# A nanobody on the ArnR1-like winged-helix domain

## The covered surface

The binder covered a mostly helical face of the target that was greasy in the middle and charged around the rim, along with a short loop beside it. The target was an ArnR1-like winged helix-turn-helix domain-containing protein from Methanosarcinaceae; domains of this family commonly bind DNA. The binder was a nanobody (VHH). No binding was measured for this page: the structures and the effects of every mutation are computed.

Target sequence: MGVVNIRRSRIDITLDILKIASNGAKKTEIVYGANLNSNITNKYLDMLKQKELIKQQENIFVTTDKGKEYQELAKGLELK

Starting nanobody: EVQLVESGGGLVQAGGSLRLSCVASGITLSGDLLAWYRQPPGNERDWVATILEDRTNYADSVKGRFTVSRDNAKNTLYLQMNSLEPEDTATYYCWDHDNRIWGQGTLVTVSS

Co-folded model of the target and the binder:
Amino acid sequence: MGVVNIRRSRIDITLDILKIASNGAKKTEIVYGANLNSNITNKYLDMLKQKELIKQQENIFVTTDKGKEYQELAKGLELK
Amino acid sequence: EVQLVESGGGLVQAGGSLRLSCVASGITLSGDLLAWYRQPPGNERDWVATILEDRTNYADSVKGRFTVSRDNAKNTLYLQMNSLEPEDTATYYCWDHDNRIWGQGTLVTVSS
């Protein structure tokens, strides 16, 4: 577990990626838009695909319906 | 067998408190996006609260009165309900989004 502070958590990064990919995004758009590097982005995309929150068609990543539900439920989450 | 089982519902007077439990079997809740919903009599199921790791959010109607929490060692999701009002009367369900399963529900009735 990382330090609870002003930096992005894994949850924040996940939500950023799902937002960027809402209407489809290339990996480079996700790397740039989520302020990540290629290796970290690959790890998140692999995890998100495994959880079925994102799907990949060729070079395009698209947030699934399950991913959109995830975003809605996670909307406004705050540290307790 | 995979299931979520809610308990702790019952009849309580307005202003009272109840703690609901949702115990999972056949799956592990740790790391999952979990939520409480409620269905008032004759109405649709409404979102109440969400928890993911150490982060929470609540419906406006319950903020300040309800607290969602989880105990990973007991594989259990909780909802602490304080300052209950008659409008809180509903069947309460837990939801595991990762596994897409609902509990069977526990009835909460708040009398005047």

Both chains are numbered sequentially from their first residue, not by an antibody scheme. The target's greasy centre was formed by I11, Y70, L73, A74 and L77. Around it lay the basic residues R10, K51, K66 and K80 and the acidic residues D12, E69 and E78. In the starting model, the binder's L33 (CDR1) and L52 (CDR2) covered the centre, while its R55 (CDR2), D98 and R100 (both CDR3) formed salt bridges with target D12, K51 and E69. This starting nanobody was the first reference.

## CDR1 beside Y70 and R10

The first variant carried L33Y in CDR1, and it was predicted to impair binding severely. Binder L33 had packed against target Y70 and L73. With tyrosine there, the model no longer placed the residue reliably, so no new contacts could be read. The larger, more polar ring was probably a poor fit for a site that had held a compact aliphatic chain. The reference stayed unchanged.

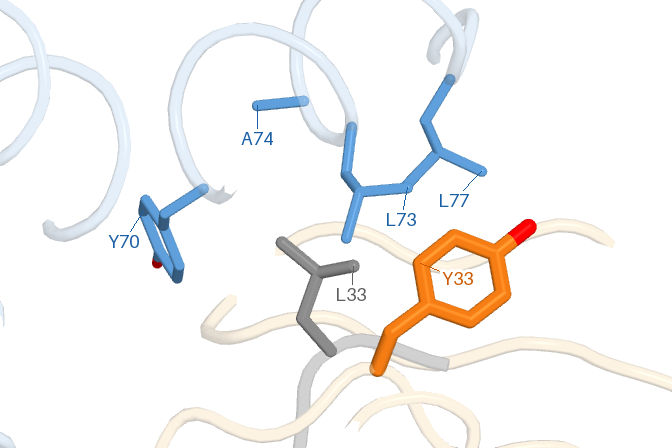
Close-up of L33Y, with the old side chain in gray, the new one in orange, and target residues Y70, L73, A74 and L77 in blue. Here and below, any dashes link polar atoms that lie close in one sampled model; some don't hold up in repeat predictions, and the text doesn't count them.

Next came G31D, also in CDR1. Predicted affinity rose, and D31 entered the reference. Neither the glycine nor the aspartate held a lasting contact with the target, so the contacts do not explain the gain. A negative charge near the target's basic R10 may have helped.

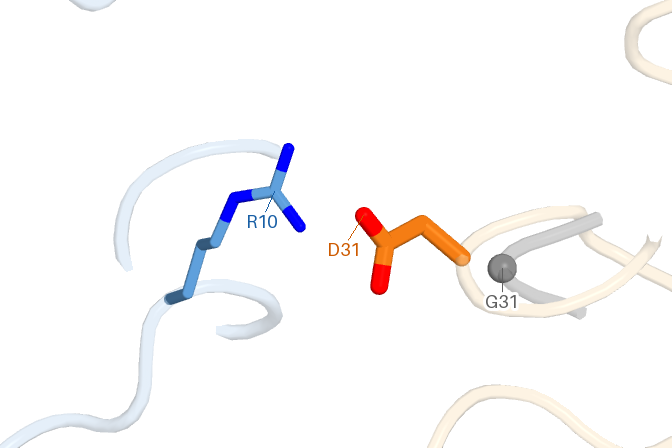
Close-up of G31D with target residue R10.

A triple variant, L33I/N57R/D98V, altered all three CDRs and was predicted to improve binding, so all three mutations were carried forward. I33 kept the packing on target Y70 and L73. In CDR2, R57 gave up N57's hydrogen bond to the backbone of K75 and only grazed G76 and L77. In CDR3, V98 exchanged D98's salt bridge with K51 for packing on K51 and Y70, and kept its backbone hydrogen bond to K66. The backbones of binder T28 and S30 also gained hydrogen bonds to K51, while R55 lost one to S9. Extra greasy contact from V98 may have contributed, but this variant cannot divide the credit among the three.

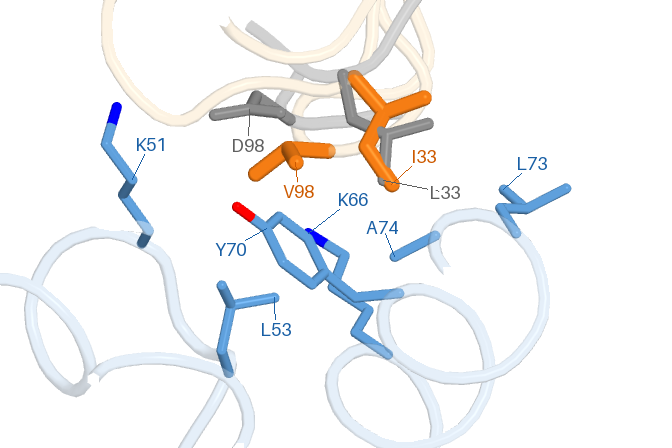
Close-up of L33I and D98V with target residues K51, L53, K66, Y70, L73 and A74.

S30Q, in CDR1, was likewise predicted to improve binding and joined the reference. The backbone hydrogen bond from position 30 to target K51 was present before and after, and the only other change was that D31 stopped packing on K51. Nothing in the contacts accounts for the gain.

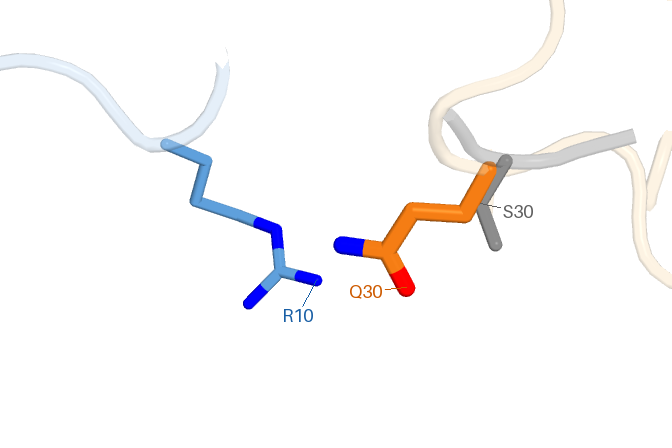
Close-up of S30Q with target residue R10.

## CDR2 over I11, Y70 and L77

With L52I, in CDR2, predicted affinity fell, and L52 was kept. The leucine had packed on target I11, Y70, A74 and L77; isoleucine lost A74. Backbone hydrogen bonds from D54 to K80 and from T56 to E78 also disappeared, although E53 gained hydrogen bonds to S9 and to the backbone of I11. Isoleucine is just as greasy but shaped differently, which may have disturbed this part of the loop.

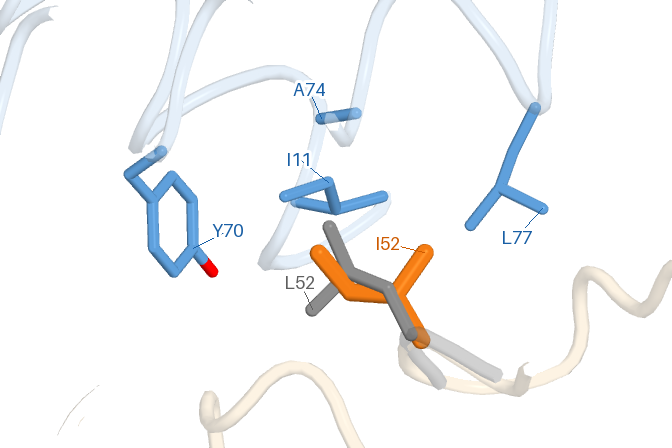
Close-up of L52I with target residues I11, Y70, A74 and L77.

I33L returned CDR1 position 33 to its starting residue within the improved reference. It was predicted to impair binding severely, and I33 stayed. The contacts offer no explanation: leucine still packed on target Y70 and L73 and added A74, while binder E53 gained a salt bridge with R10.

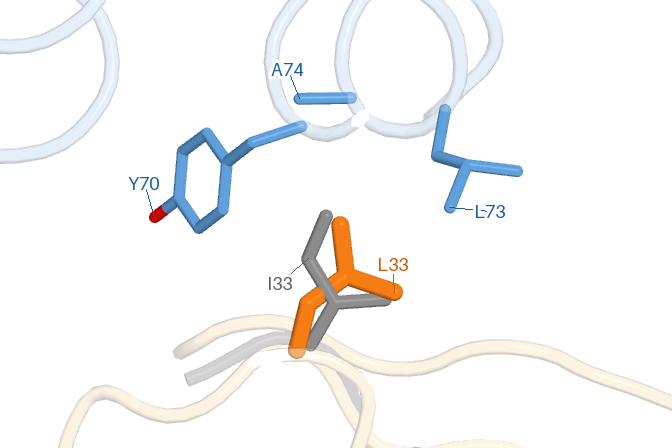
Close-up of I33L with target residues Y70, L73 and A74.

The variant D32L/L52N/V98A spanned the three CDRs, and its predicted affinity fell sharply; none of it was kept. In the reference, D32 formed a salt bridge with target K51, L52 covered the greasy centre, and V98 packed on K51 and Y70. The new residues had no reliable placement. Losing a charge partner and greasy bulk together could explain the fall, but the three effects cannot be separated.

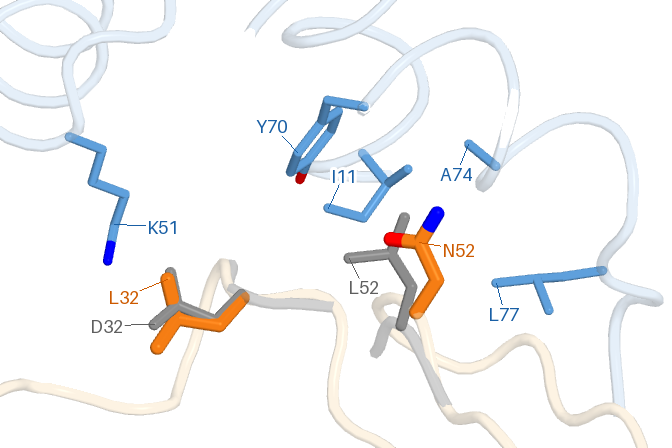
Close-up of D32L and L52N, laid onto the earlier design's pose, with target residues I11, K51, Y70, A74 and L77.

E53R, in CDR2, was predicted to impair binding severely, and the reference kept E53. The glutamate had packed on target I11. The arginine still did so, but it also lay against R10, where two positive charges would be expected to repel each other.

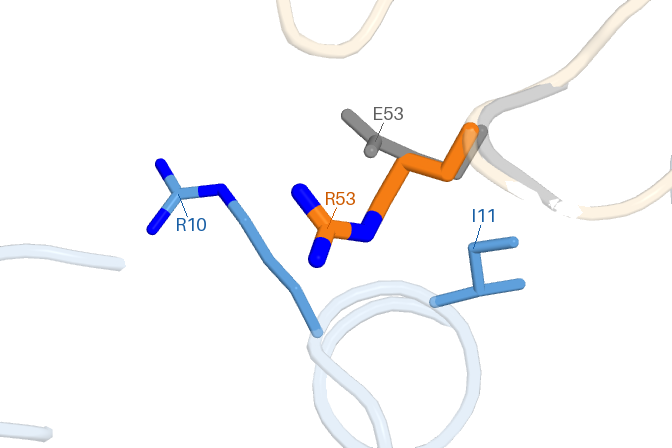
Close-up of E53R with target residues R10 and I11.

R55P, two residues further along CDR2, was predicted to impair binding, though less drastically, and was dropped. R55 had packed on target I11, L77, E78 and L79 and formed a salt bridge with D12. Proline held no lasting contact, and the backbone hydrogen bonds from D54 to K80 and from T56 to E78 were lost as well. A small, uncharged ring cannot replace arginine's reach and charge, which probably outweighed a new hydrogen bond from E53 to S9.

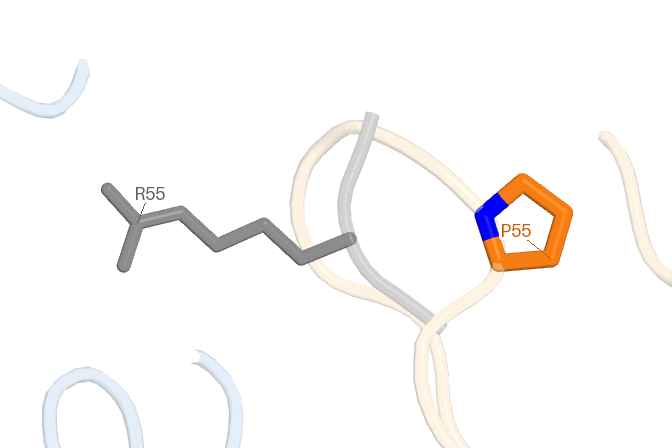
Close-up of R55P, with the old binder laid onto the new pose and no target residue near enough to be drawn.

T28R/I33V/E53V combined two CDR1 mutations with one in CDR2. Predicted affinity fell, and the reference stood. The listed contacts survived: position 28 kept its backbone hydrogen bond to target K51, V33 packed on Y70 and L73, and V53 packed on I11. The variant did add a positive charge and remove a negative one opposite a basic rim, a possible cause that the combination cannot confirm.

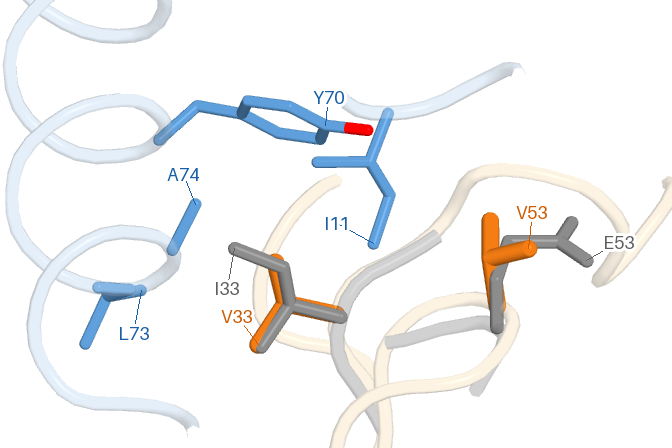
Close-up of I33V and E53V with target residues I11, Y70, L73 and A74.

D32Y/I33A/L52A was predicted to impair binding severely and was not adopted. It replaced D32, the salt-bridge partner of target K51, and trimmed both I33 and L52 to alanine. None of the three new residues was placed reliably. Less greasy cover over Y70 and its neighbours is a likely factor, though the blame remains shared.

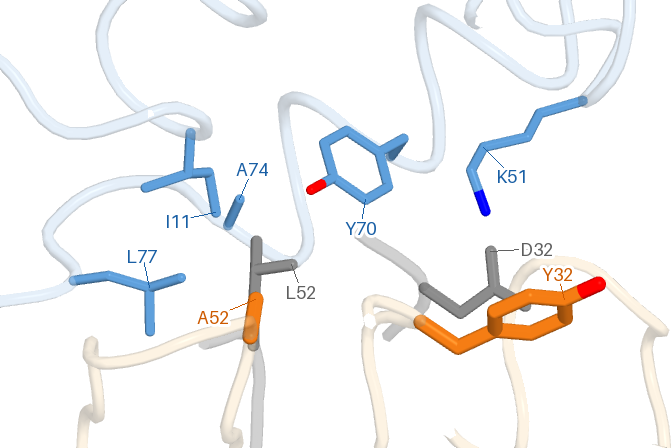
Close-up of D32Y and L52A with target residues I11, K51, Y70, A74 and L77.

## The loop from G76 to K80

R57G, at the end of CDR2, left predicted affinity about the same, and the reference kept R57. In that reference, the arginine side chain had made a hydrogen bond to the backbone of target G76. Glycine lost it and only brushed L77. Binder L52 also let go of L77, while D31 gained packing on K51. The arginine's hydrogen bond therefore seems to have been worth little.

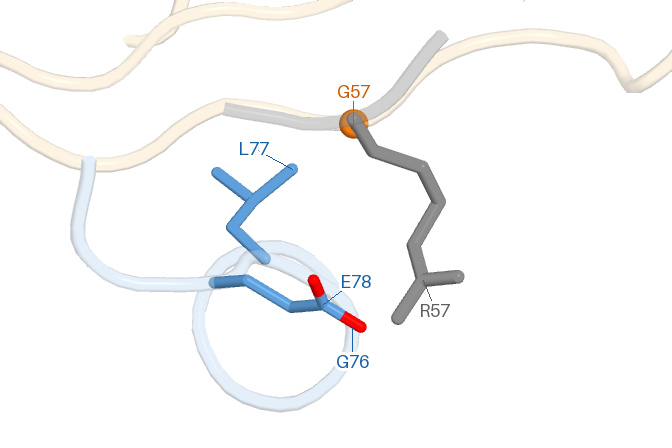
Close-up of R57G with target residues G76, L77 and E78.

T50Y/T56I/R57P changed three CDR2 positions, and predicted affinity dropped sharply, so the reference did not change. T50 had packed on target L77, T56 had paired through its backbone with E78, and R57 had reached G76. None of the replacements had a reliable placement, so the contacts cannot show which mutation did the damage.

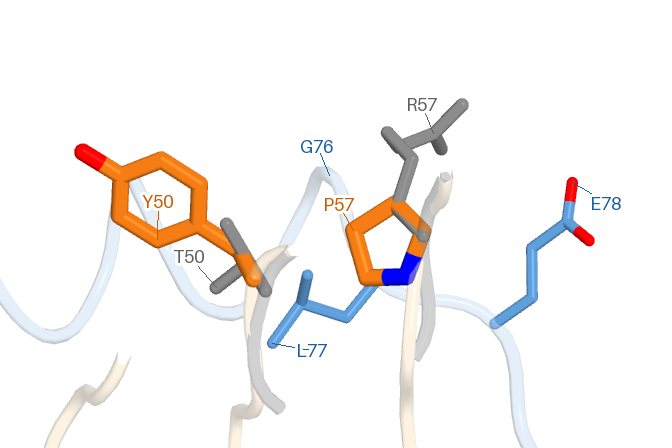
Close-up of T50Y and R57P, laid onto the earlier design's pose, with target residues G76, L77 and E78.

L52I/R57H/R100Y joined two CDR2 mutations to one in CDR3 and was predicted to impair binding severely; it was set aside. I52 kept all four of leucine's contacts, and H57 packed on target L77 and K80. Y100, however, replaced R100's salt bridge with E69 by a hydrogen bond, and the backbone hydrogen bonds from D54 and T56 were lost. The missing charge pair may have mattered, but L52I had already lowered predicted affinity by itself, so the cause stays mixed.

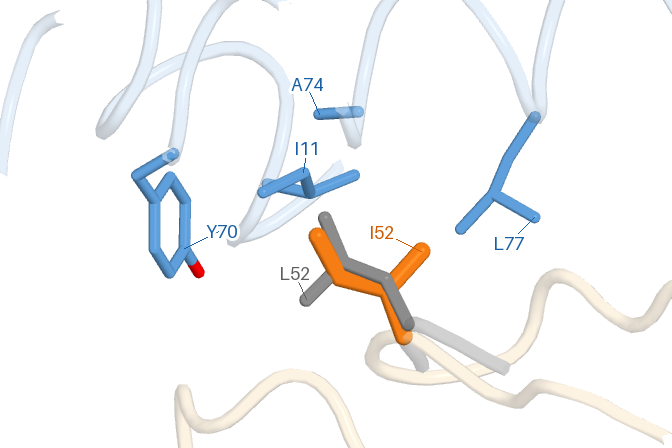
Close-up of L52I with target residues I11, Y70, A74 and L77.

## L52 and its CDR2 neighbours

L52R was predicted to impair binding severely, and L52 remained. Arginine still packed on target I11 and A74 but lost Y70 and L77, and D54's backbone hydrogen bond to K80 went too. A positive charge is poorly suited to such a greasy patch.

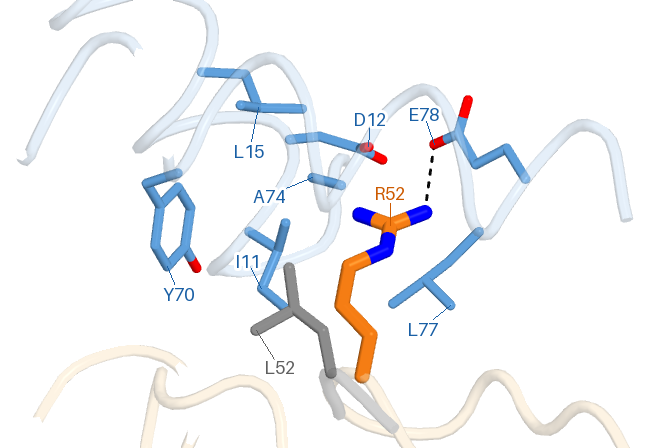
Close-up of L52R with target residues I11, D12, L15, Y70, A74, L77 and E78.

R57P tested the proline alone. Predicted affinity fell steeply, and R57 was retained. P57 made no lasting contact, binder L52 lost target Y70, and the backbone hydrogen bonds from D54 to K80 and T56 to E78 vanished. Since glycine had been tolerated here, the loss of arginine is an unlikely cause; proline's rigid ring may have upset the loop.

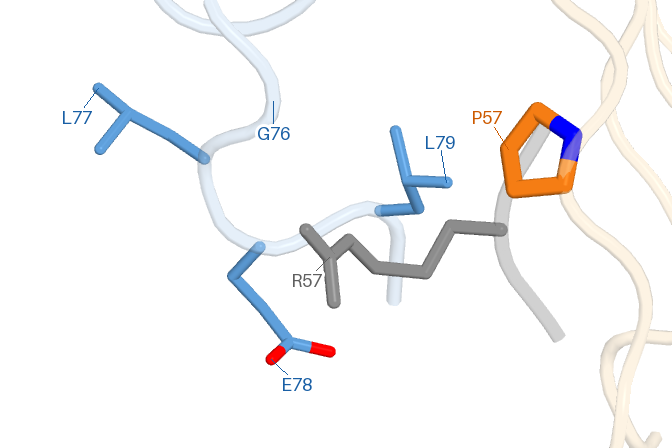
Close-up of R57P with target residues G76, L77, E78 and L79.

L52D was also predicted to impair binding severely, leaving the reference as it was. Leucine's packing on target I11, Y70, A74 and L77 gave way to a residue without a reliable placement. A short, charged side chain would be expected to fare badly among these greasy neighbours.

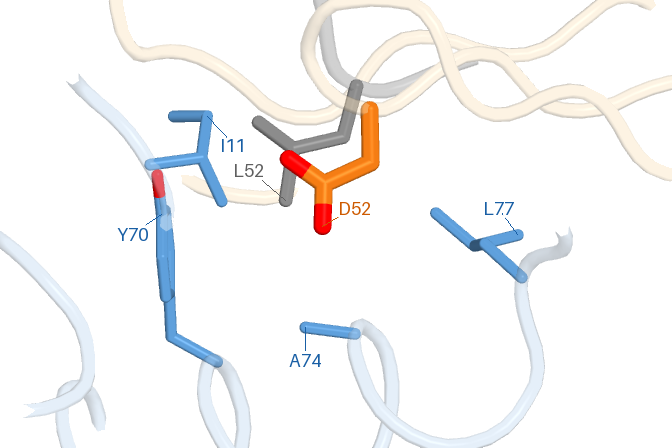
Close-up of L52D, laid onto the earlier design's pose, with target residues I11, Y70, A74 and L77.

## The charged rim

D31Q, in CDR1, was predicted to impair binding, so D31 stayed. In the reference, D31 formed a salt bridge with target R10 and packed on R10 and M47. Glutamine kept the backbone hydrogen bond to Y70 and gained one to T14, but it has no charge to offer R10, which probably explains the loss.

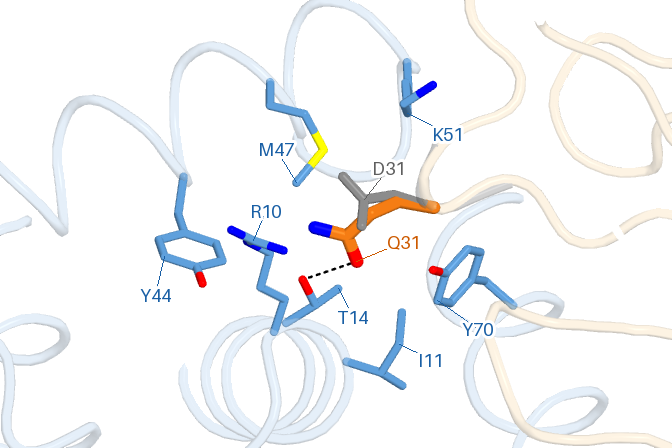
Close-up of D31Q with target residues R10, I11, T14, Y44, M47, K51 and Y70.

D32T/D54W/R100K changed one residue in each CDR. Predicted affinity fell sharply, and the reference was retained. D32 and R100 had formed salt bridges with target K51 and E69, and D54 had paired through its backbone with K80. None of the new residues was placed reliably. Losing D32's charge may have contributed, but the variant cannot isolate it.

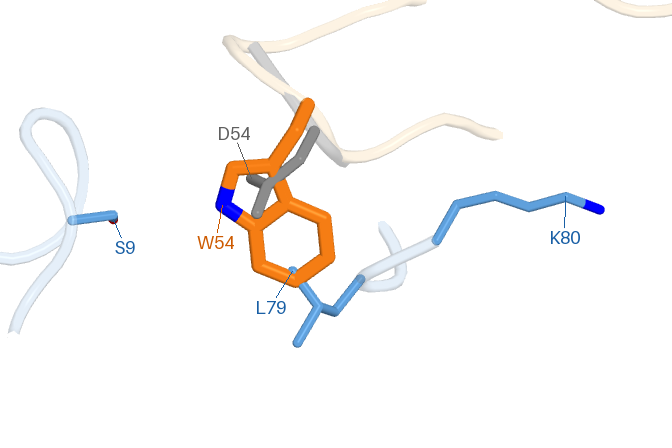
Close-up of D54W, laid onto the earlier design's pose, with target residues S9, L79 and K80.

The best design overall was therefore the reference carrying S30Q/G31D/L33I/N57R/D98V. It was predicted to bind far better than the starting nanobody, with a confidently modelled interface.

Final nanobody: EVQLVESGGGLVQAGGSLRLSCVASGITLQDDILAWYRQPPGNERDWVATILEDRTRYADSVKGRFTVSRDNAKNTLYLQMNSLEPEDTATYYCWDHVNRIWGQGTLVTVSS

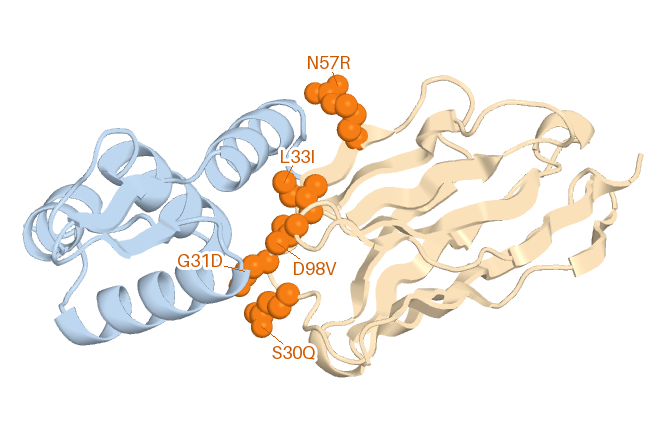
The whole final complex, with the target in pale blue, the binder in pale orange, and the side chains that differ from the start as orange spheres.

## What this target wants from a binder

The predictions favor a greasy centre held by two binder positions. Position 52 called for leucine over target I11, Y70, A74 and L77: isoleucine was weaker, and arginine and aspartate were far worse. Position 33, over Y70 and L73, favored isoleucine; leucine was far worse in the improved reference, for reasons the contacts do not show. Valine at 98 came in with a successful group, so its own share is unproven.

Around that centre, the predictions favor charges opposite to the target's. An acid at 31 suited R10, and arginine at 55 suited D12. D32 opposite K51 and R100 opposite E69 look useful, but they were changed only in combinations. Position 53 should not carry a positive charge beside R10.

The CDR2 backbone also appears to matter, through D54 to K80 and T56 to E78. Position 57 accepted arginine or glycine, but proline there was strongly disfavored. Glutamine at 30 was preferred to serine, without a visible reason.